# Matching a Minibinder to a Surface of Mixed Polarity

A surface that mixes hydrocarbon with charge poses two problems at once: a partner must shield the nonpolar groups from water while compensating any polar groups it covers. The mostly helical site considered here, on a DUF2007 domain-containing protein from Bacteroidota, was such a surface.

Target sequence: MEKDWMKAYGFKDMYLAEIAKQVLADRNIPSIILNKQDSSYQTFGEIEIYVHRDNLIRAKALLKEIEH

Starting 84-residue minibinder: NKELRRLVEEALETFEEEGDPKKAYAMLASTAGKARAVRAKGSEKEKAFYTEAIIKILKAQFHIVAGREDDAIRAMEEAIKHLQ

Predicted complex (target, then binder):
């Protein structure tokens, strides 16, 4: 069995990603943070938030709203 | 309702007049926590109301971290308006 977890949004720092995760949690959307900046060689990688595909459209809309 | 609004108003004053974004951020975190506690005890209608307030508070924190001062002020004002 395989669940499709998809990138909903990317952020340039971990604080922003953690706030986004709280927004999703308050709307009952589970999410996972994947820090692609964890390598010491990377300065242009992203900290990404993944959600289940069933929640992708809702999650994208919520995170777009808080950014603007 | 009035207590949460006052706490956001204090955070806005701290951010805008005192020029202390770190303190304002912490005040908003505390206020969001209190709003979640009140939400947990509420009816379905009250849960929706407080969820919206919490999202606006989190939006303000997002913009403080992002360094977008005008957006942070607007988000705090939106939260205040929502709470009254």
């Amino acid at each position: 069995m395989e669940k499709d977890w998809m990138k909903a949004y990317g952020f340039k720092d971990m604080y922003l990603a953690e706030i986004a995760k709280q927004v999703l949690a308050d709307r009952n959307i589970p999410s996972i943070i994947l820090n692609k900046q964890d390598s010491s060689y990377q300065t242009f990688g992203e900290i990404e938030i993944y959600v289940h595909r069933d929640n992708l459209i809702r999650a994208k809309a919520l995170l777009k709203e808080i950014e603007h | 309702n009035k207590e949460l609004r006052r706490l956001v108003e204090e955070a806005l004053e701290t951010f805008e007049e005192e020029g202390d974004p770190k303190k304002a951020y912490a005040m908003l975190a505390s206020t969001a926590g209190k709003a979640r506690a009140v939400r947990a005890k509420g009816s379905e209608k009250e849960k929706a109301f407080y969820t919206e307030a919490i999202i606006k508070i989190l939006k303000a924190q997002f913009h403080i971290v992002a360094g977008r001062e005008d957006d942070a002020i607007r988000a705090m004002e939106e939260a205040i308006k929502h709470l009254q």

All structures were predicted, and every binding outcome was computed rather than measured.

The target offered nonpolar F11, L16, I19, V23 and I66 alongside charged D26, R27, E65 and E67. The starting binder laid helix 3 across this site, while R36 and R39 on its helix 2 formed salt bridges with target D26. Each variant was made from, and compared with, the current lead.

## 1. D71K

The D71K variant was predicted to bind the target far better than the starting design, and it became the current lead. The aspartate, on helix 4, had no steady partner, whereas lysine packed against target H68. Binder K59 gained a hydrogen bond to the target backbone at E65, and binder R68 lost one at E67. Reversing a negative charge near the target's acidic C-terminal segment may also have helped.

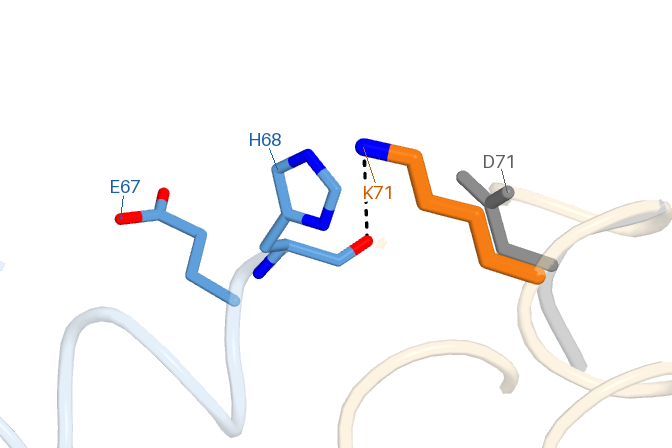
D71K near target E67 and H68, with the old side chain gray, the new one orange and target residues blue. Throughout, dashed lines are the polar contacts of just the one model drawn; the text counts only contacts that most of the models share.

## 2. L58F

With L58F on helix 3, predicted binding was on par with the current lead, which kept its leucine. Phenylalanine preserved the packing on target Q22 and V23 and extended it to D26. Other changes may have offset this: binder R39 approached the like-charged target R27, binder K59 lost its backbone hydrogen bond, and binder K71 left target H68.

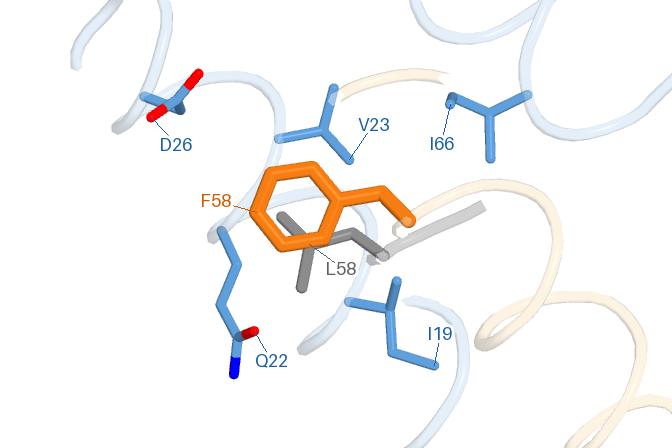
L58F beside target I19, Q22, V23, D26 and I66.

## 3. R36F and F62D

For the variant with R36F on helix 2 and F62D on helix 3, predicted binding strength shrank sharply. Arginine had paired with target D26, and phenylalanine had covered target F11, L16, I19, I66 and E67. The variant could not be placed reliably on the target. Removing a salt bridge and presenting a carboxylate to a nonpolar patch were both plausible causes.

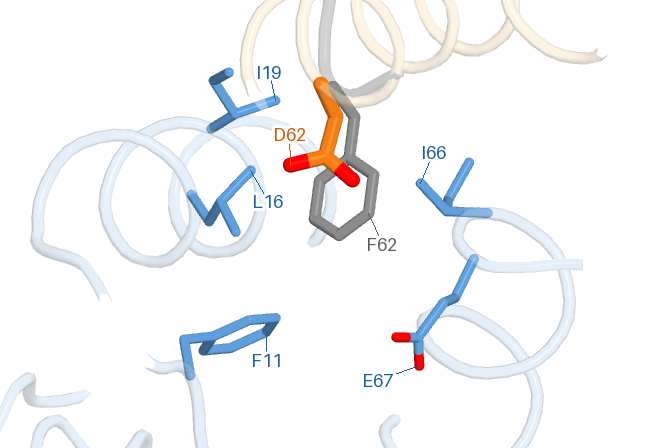
F62D laid onto the earlier design's pose, with target F11, L16, I19, I66 and E67.

## 4. L58W and K59H

With L58W and K59H on helix 3, the modelled interface bound far worse. Leucine had rested on target Q22 and V23, while lysine had engaged both the charge and the backbone of target E65 and lain against I66. No dependable pose emerged. Tryptophan may have been too bulky, or histidine too short and too weakly charged.

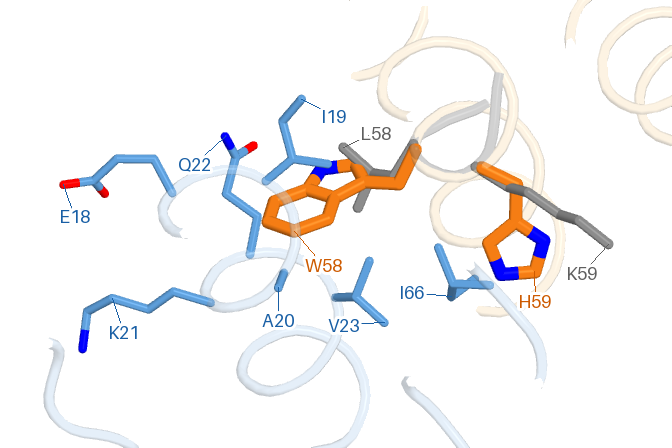
L58W and K59H laid onto the earlier design's pose, near target I19, Q22, V23 and I66.

## 5. Q61V and F62I

The variant with Q61V and F62I, both on helix 3, was predicted to bind far worse. Glutamine had only grazed target I19, making the loss of the extensively packed phenylalanine the likelier cause. A branched isoleucine offers no flat ring, but the uncertain pose and paired replacements left this explanation untested.

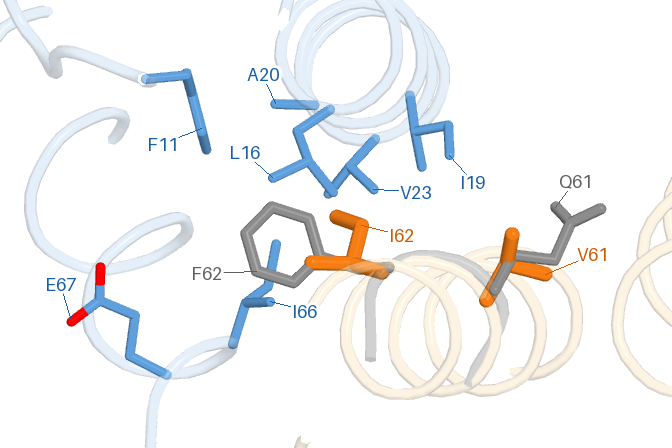
F62I and Q61V with target F11, L16, I19, I66 and E67.

## 6. I54T and K59L

I54T and K59L on helix 3 gave a much poorer predicted binder than the current lead. Isoleucine had scarcely reached target D26, whereas lysine had made polar bonds to target E65 that a leucine side chain cannot supply. Their loss was a reasonable suspect, although the complex was too uncertain to reveal new contacts.

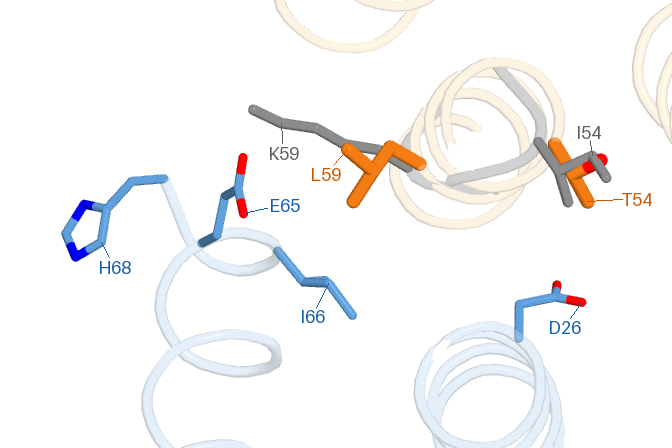
K59L and I54T with target D26, E65, I66 and H68.

## 7. Y25F and I55M

For the variant with Y25F on helix 2 and I55M on helix 3, predicted binding strength grew, and both replacements entered the current lead. Tyrosine had only brushed target I19, but phenylalanine packed against it. Methionine kept isoleucine's contact with target V23 and also reached D26 and R27, probably because its chain is longer and more flexible. Either replacement could have supplied the gain.

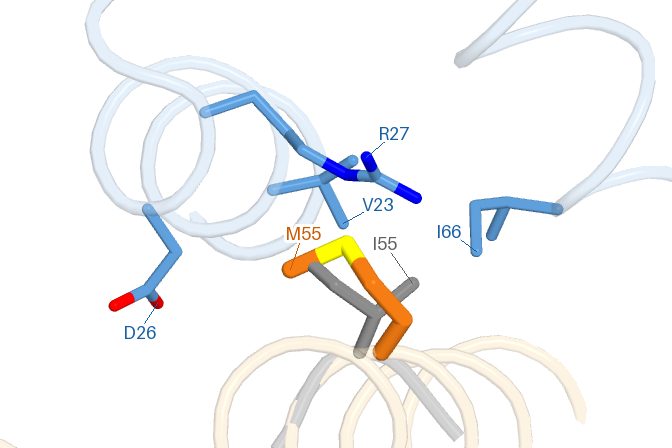
I55M beside target V23, D26, R27 and I66.

## 8. R36H and L58H

With R36H and L58H, the modelled interface bound far worse. Binder H36 lacked arginine's hydrogen bond to target Q22 and salt bridge with D26, while binder H58 held target V23 but lost Q22. Binder M55 moved from target D26 and R27 to E65 and I66, and binder K59 lost its backbone hydrogen bond. Histidine apparently reproduced neither arginine's reach nor leucine's nonpolar fit.

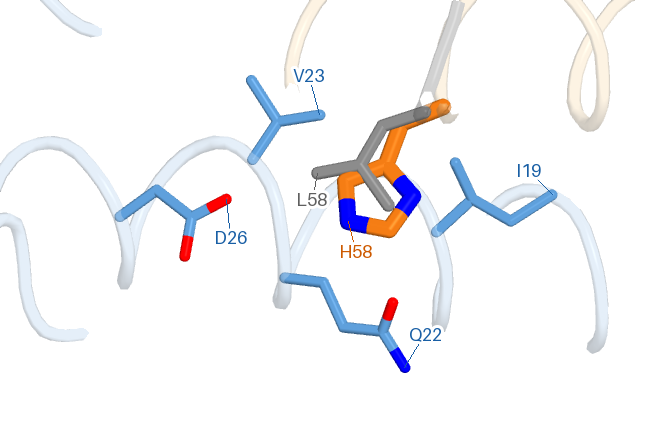
L58H beside target I19, Q22, V23 and D26.

## 9. M55L and M76F

M55L and M76F gave a poorer predicted binder than the current lead. Leucine kept target V23 but traded D26 and R27 for I66, and binder R36 lost its hydrogen bond to target Q22. Position 76, on helix 4, made no steady target contact in either form. The contacts therefore pointed to position 55, without excluding an effect of M76F on the binder's fold.

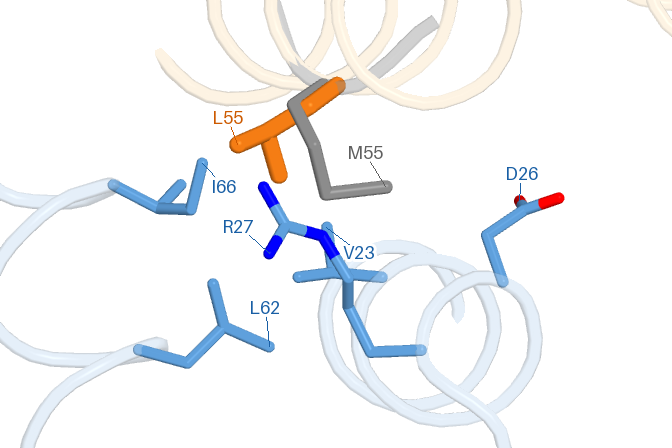
M55L among target V23, D26, R27, L62 and I66.

## 10. M55K and L58M

For the M55K and L58M variant, computed binding strength fell steeply. Binder K55 formed a salt bridge with target E65 and touched I66, but sat near the positive target R27. Binder K59 lost its own bridge to E65, suggesting competition between the lysines. Binder M58 kept leucine's contacts and added target D26, while binder R36 lost its bond to target Q22.

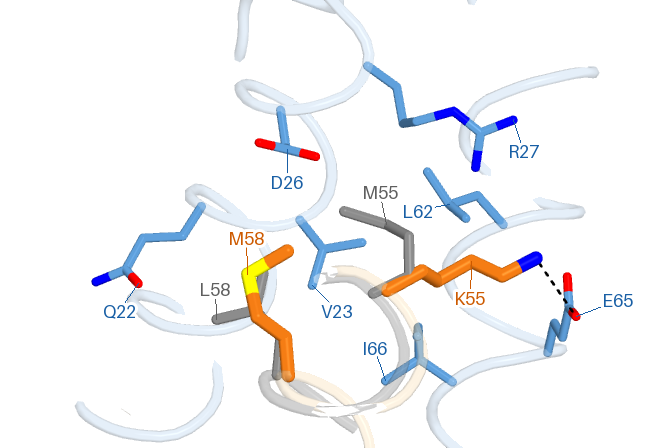
M55K and L58M with target Q22, V23, D26, R27, E65 and I66.

## 11. F25L and L58N

With F25L and L58N, the modelled interface bound far worse. Binder position 25 switched from target I19 to Y15, and position 58 from target Q22 to I19 while keeping V23. Binder M55 left target D26 and R27 for E65 and I66. A new hydrogen bond from binder Q61 to target Y15 did not compensate, perhaps because placing asparagine against hydrocarbon was costly.

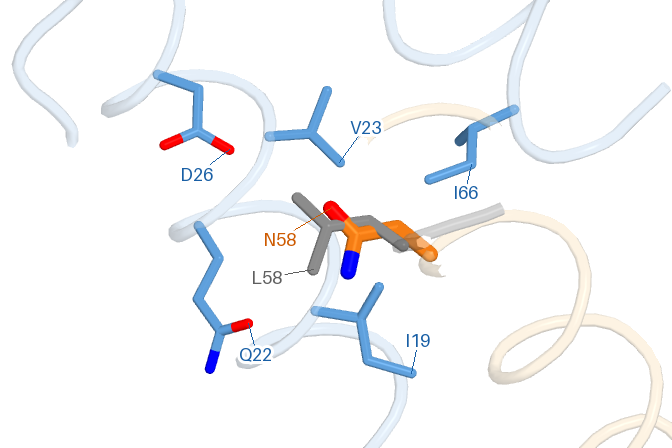
L58N beside target I19, Q22, V23, D26 and I66.

## 12. F62Y and A66G

The variant with F62Y and A66G on helix 3 was predicted to bind worse. Tyrosine retained phenylalanine's packing and added a hydrogen bond to target E67, whose backbone also bonded to binder K71. Glycine, like alanine, hardly touched target L16. These contacts did not explain the decline, though desolvating the hydroxyl or loosening the helix with glycine might have contributed.

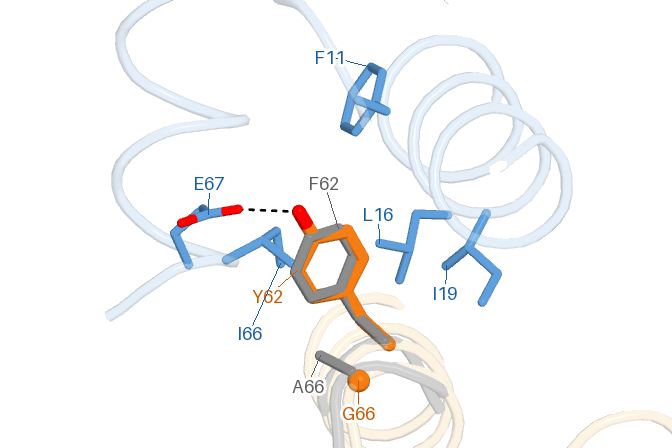
F62Y and A66G with target F11, L16, I19, I66 and E67.

## 13. M55F and H63Y

M55F and H63Y on helix 3 gave a far poorer predicted binder than the current lead. Phenylalanine kept target V23 and R27 but exchanged D26 for E65 and I66. Histidine had bonded to the target backbone at I66 and E67, whereas tyrosine bonded only at I66. Binder K59 also lost its polar bonds to target E65, so the larger rings may have crowded this network.

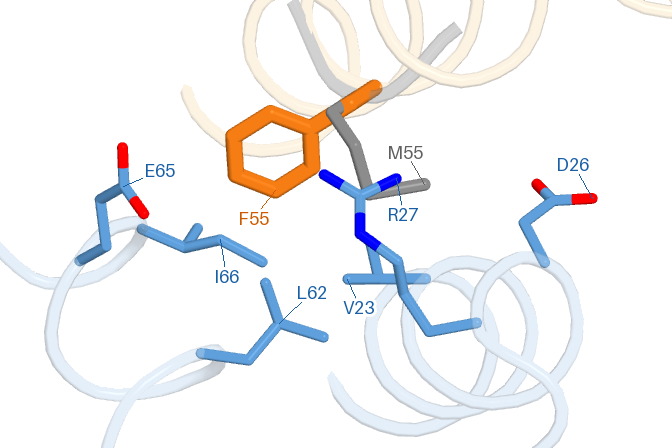
M55F among target V23, D26, R27, E65 and I66.

## 14. A48E and Q61M

For the variant with A48E and Q61M on helix 3, predicted binding strength rose, and both replacements joined the current lead. Alanine had made no steady contact, but glutamate formed a salt bridge with target R27. Methionine, like glutamine, only skimmed target I19. The new charge pair was the more evident explanation, although it was not tested alone.

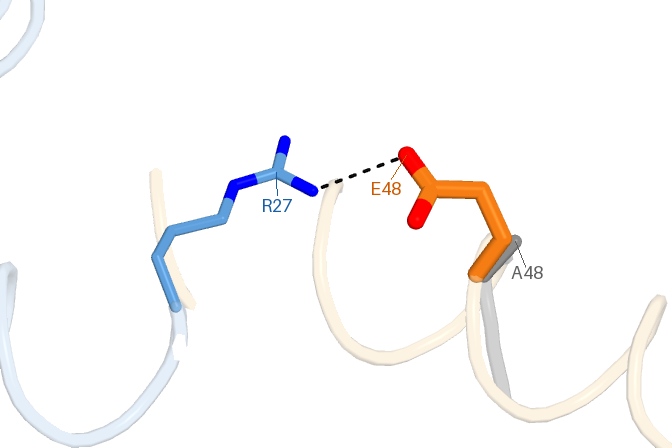
A48E beside target R27.

## 15. M55L and H63F

With M55L and H63F, the modelled interface bound far worse. Phenylalanine packed on target I66 and E67 but had no side-chain donor to replace histidine's bonds to their backbone. Leucine kept target V23 and R27 but lost its packing on D26, as did binder R36 and I54. Both changes could have contributed.

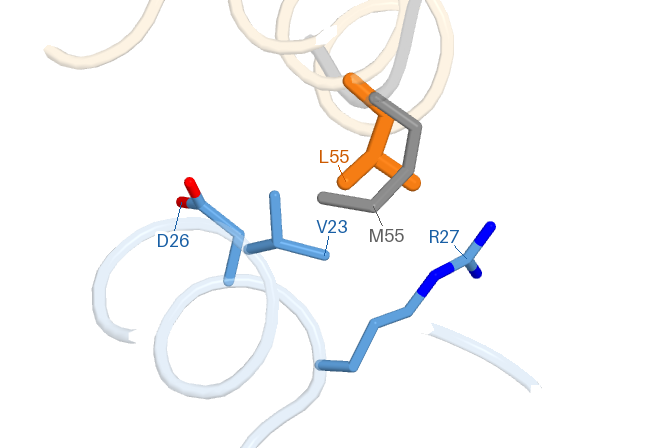
M55L beside target V23, D26 and R27.

## 16. H63N

The H63N variant was predicted to bind worse. Asparagine preserved the hydrogen bond to the target backbone at I66 but lost histidine's bond and packing at E67. Binder K71 left target H68 and bonded to the E67 backbone instead. A smaller donor apparently did only part of histidine's work.

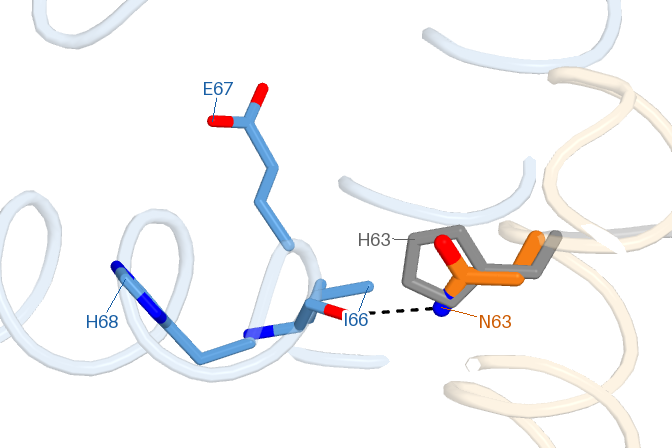
H63N with target I66, E67 and H68.

## 17. K59T

K59T gave a much poorer predicted binder than the current lead. Threonine still touched target I66, but the salt bridge and backbone hydrogen bond to target E65 disappeared, as did the bond from binder H63 to target E67. This single replacement suggested that packing alone could not stand in for lysine's reach and charge.

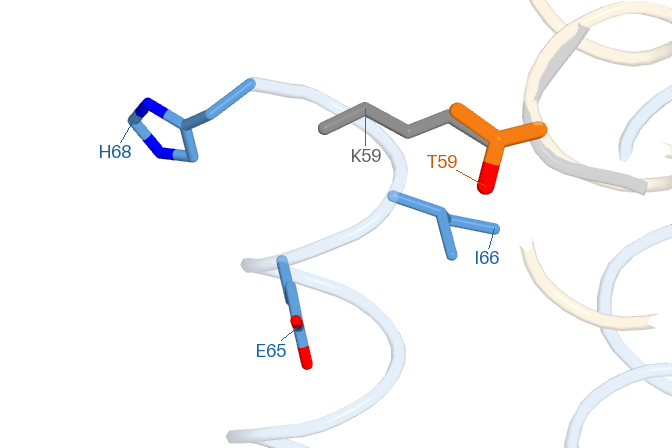
K59T with target E65, I66 and H68.

## 18. R39W and F62L

For the variant with R39W on helix 2 and F62L on helix 3, computed binding strength dropped sharply. Tryptophan lay against target D26 without arginine's salt bridge. Leucine kept target L16 and I66 but lost F11, I19 and E67. The binder shifted, moving its F25 from target I19 to D13, as if weakened anchors had let it slide.

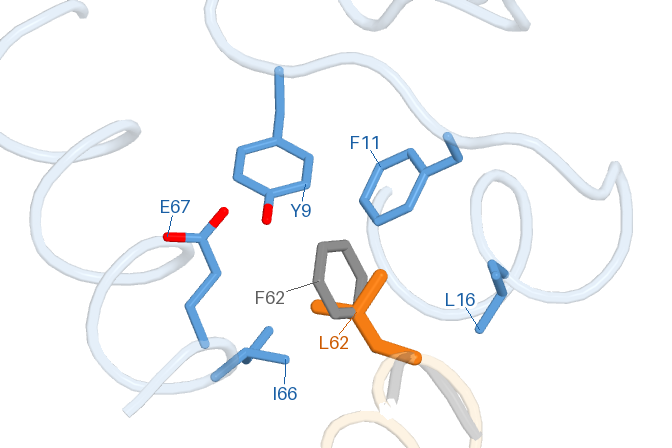
F62L with the old binder laid onto the new pose, near target Y9, F11, L16, I66 and E67.

## 19. L58V

With L58V, the modelled interface bound far worse. Valine reached target V23 but no longer Q22. Binder R36 lost its hydrogen bond to target Q22 and its packing on D26, and binder E48 lost its bridge to target R27. Shortening one nonpolar side chain thus seemed to unsettle the polar contacts around it.

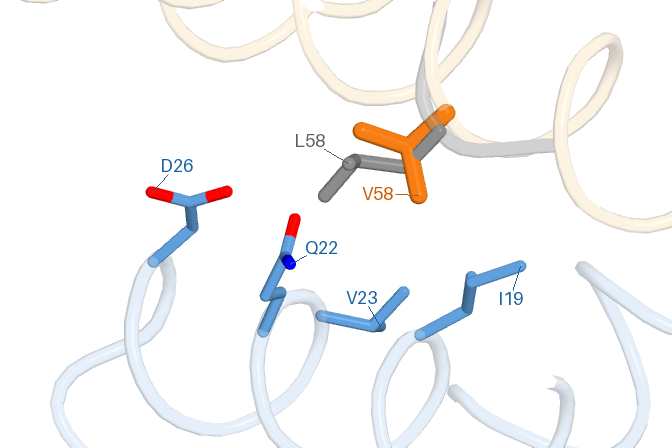
L58V beside target I19, Q22, V23 and D26.

## The resulting design

The best design was variant 14, carrying Y25F, A48E, I55M, Q61M and D71K. Its interface was modelled with confidence, and it was predicted to bind far better than the start.

Final sequence: NKELRRLVEEALETFEEEGDPKKAFAMLASTAGKARAVRAKGSEKEKEFYTEAIMKILKAMFHIVAGREDKAIRAMEEAIKHLQ

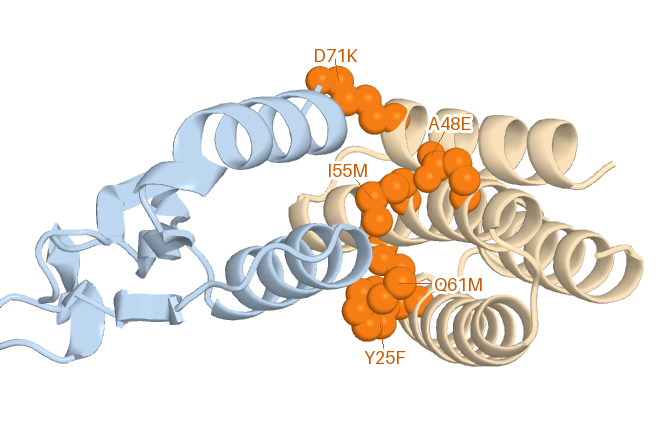
The whole final complex, with the target pale blue, the binder pale orange and side chains that differ from the start as orange spheres.

## What the predictions favored

The predictions favored a nonpolar center on binder helix 3. Phenylalanine at 62 covered the target patch around F11, L16, I19 and I66. Leucine at 58 rested on target Q22 and V23, with phenylalanine tolerated, and flexible methionine at 55 spanned target V23, D26 and R27. Binder F25 and V65 added cover over target I19.

Around this center, they favored complementary polar groups with sufficient reach: binder R36 and R39 for target D26, binder E48 for target R27, and binder K59 for target E65. Histidine at 63 and lysine at 71 suited the target's C-terminal backbone.

The clearest things to avoid, each tested alone, were valine at binder position 58, threonine at 59, asparagine at 63 and the original aspartate at 71. Paired replacements argued less directly against changing binder F62 or M55, removing the arginines at 36 or 39, or making position 58 polar. A new hydrogen bond or salt bridge did not by itself ensure better predicted binding, particularly when an existing one was lost.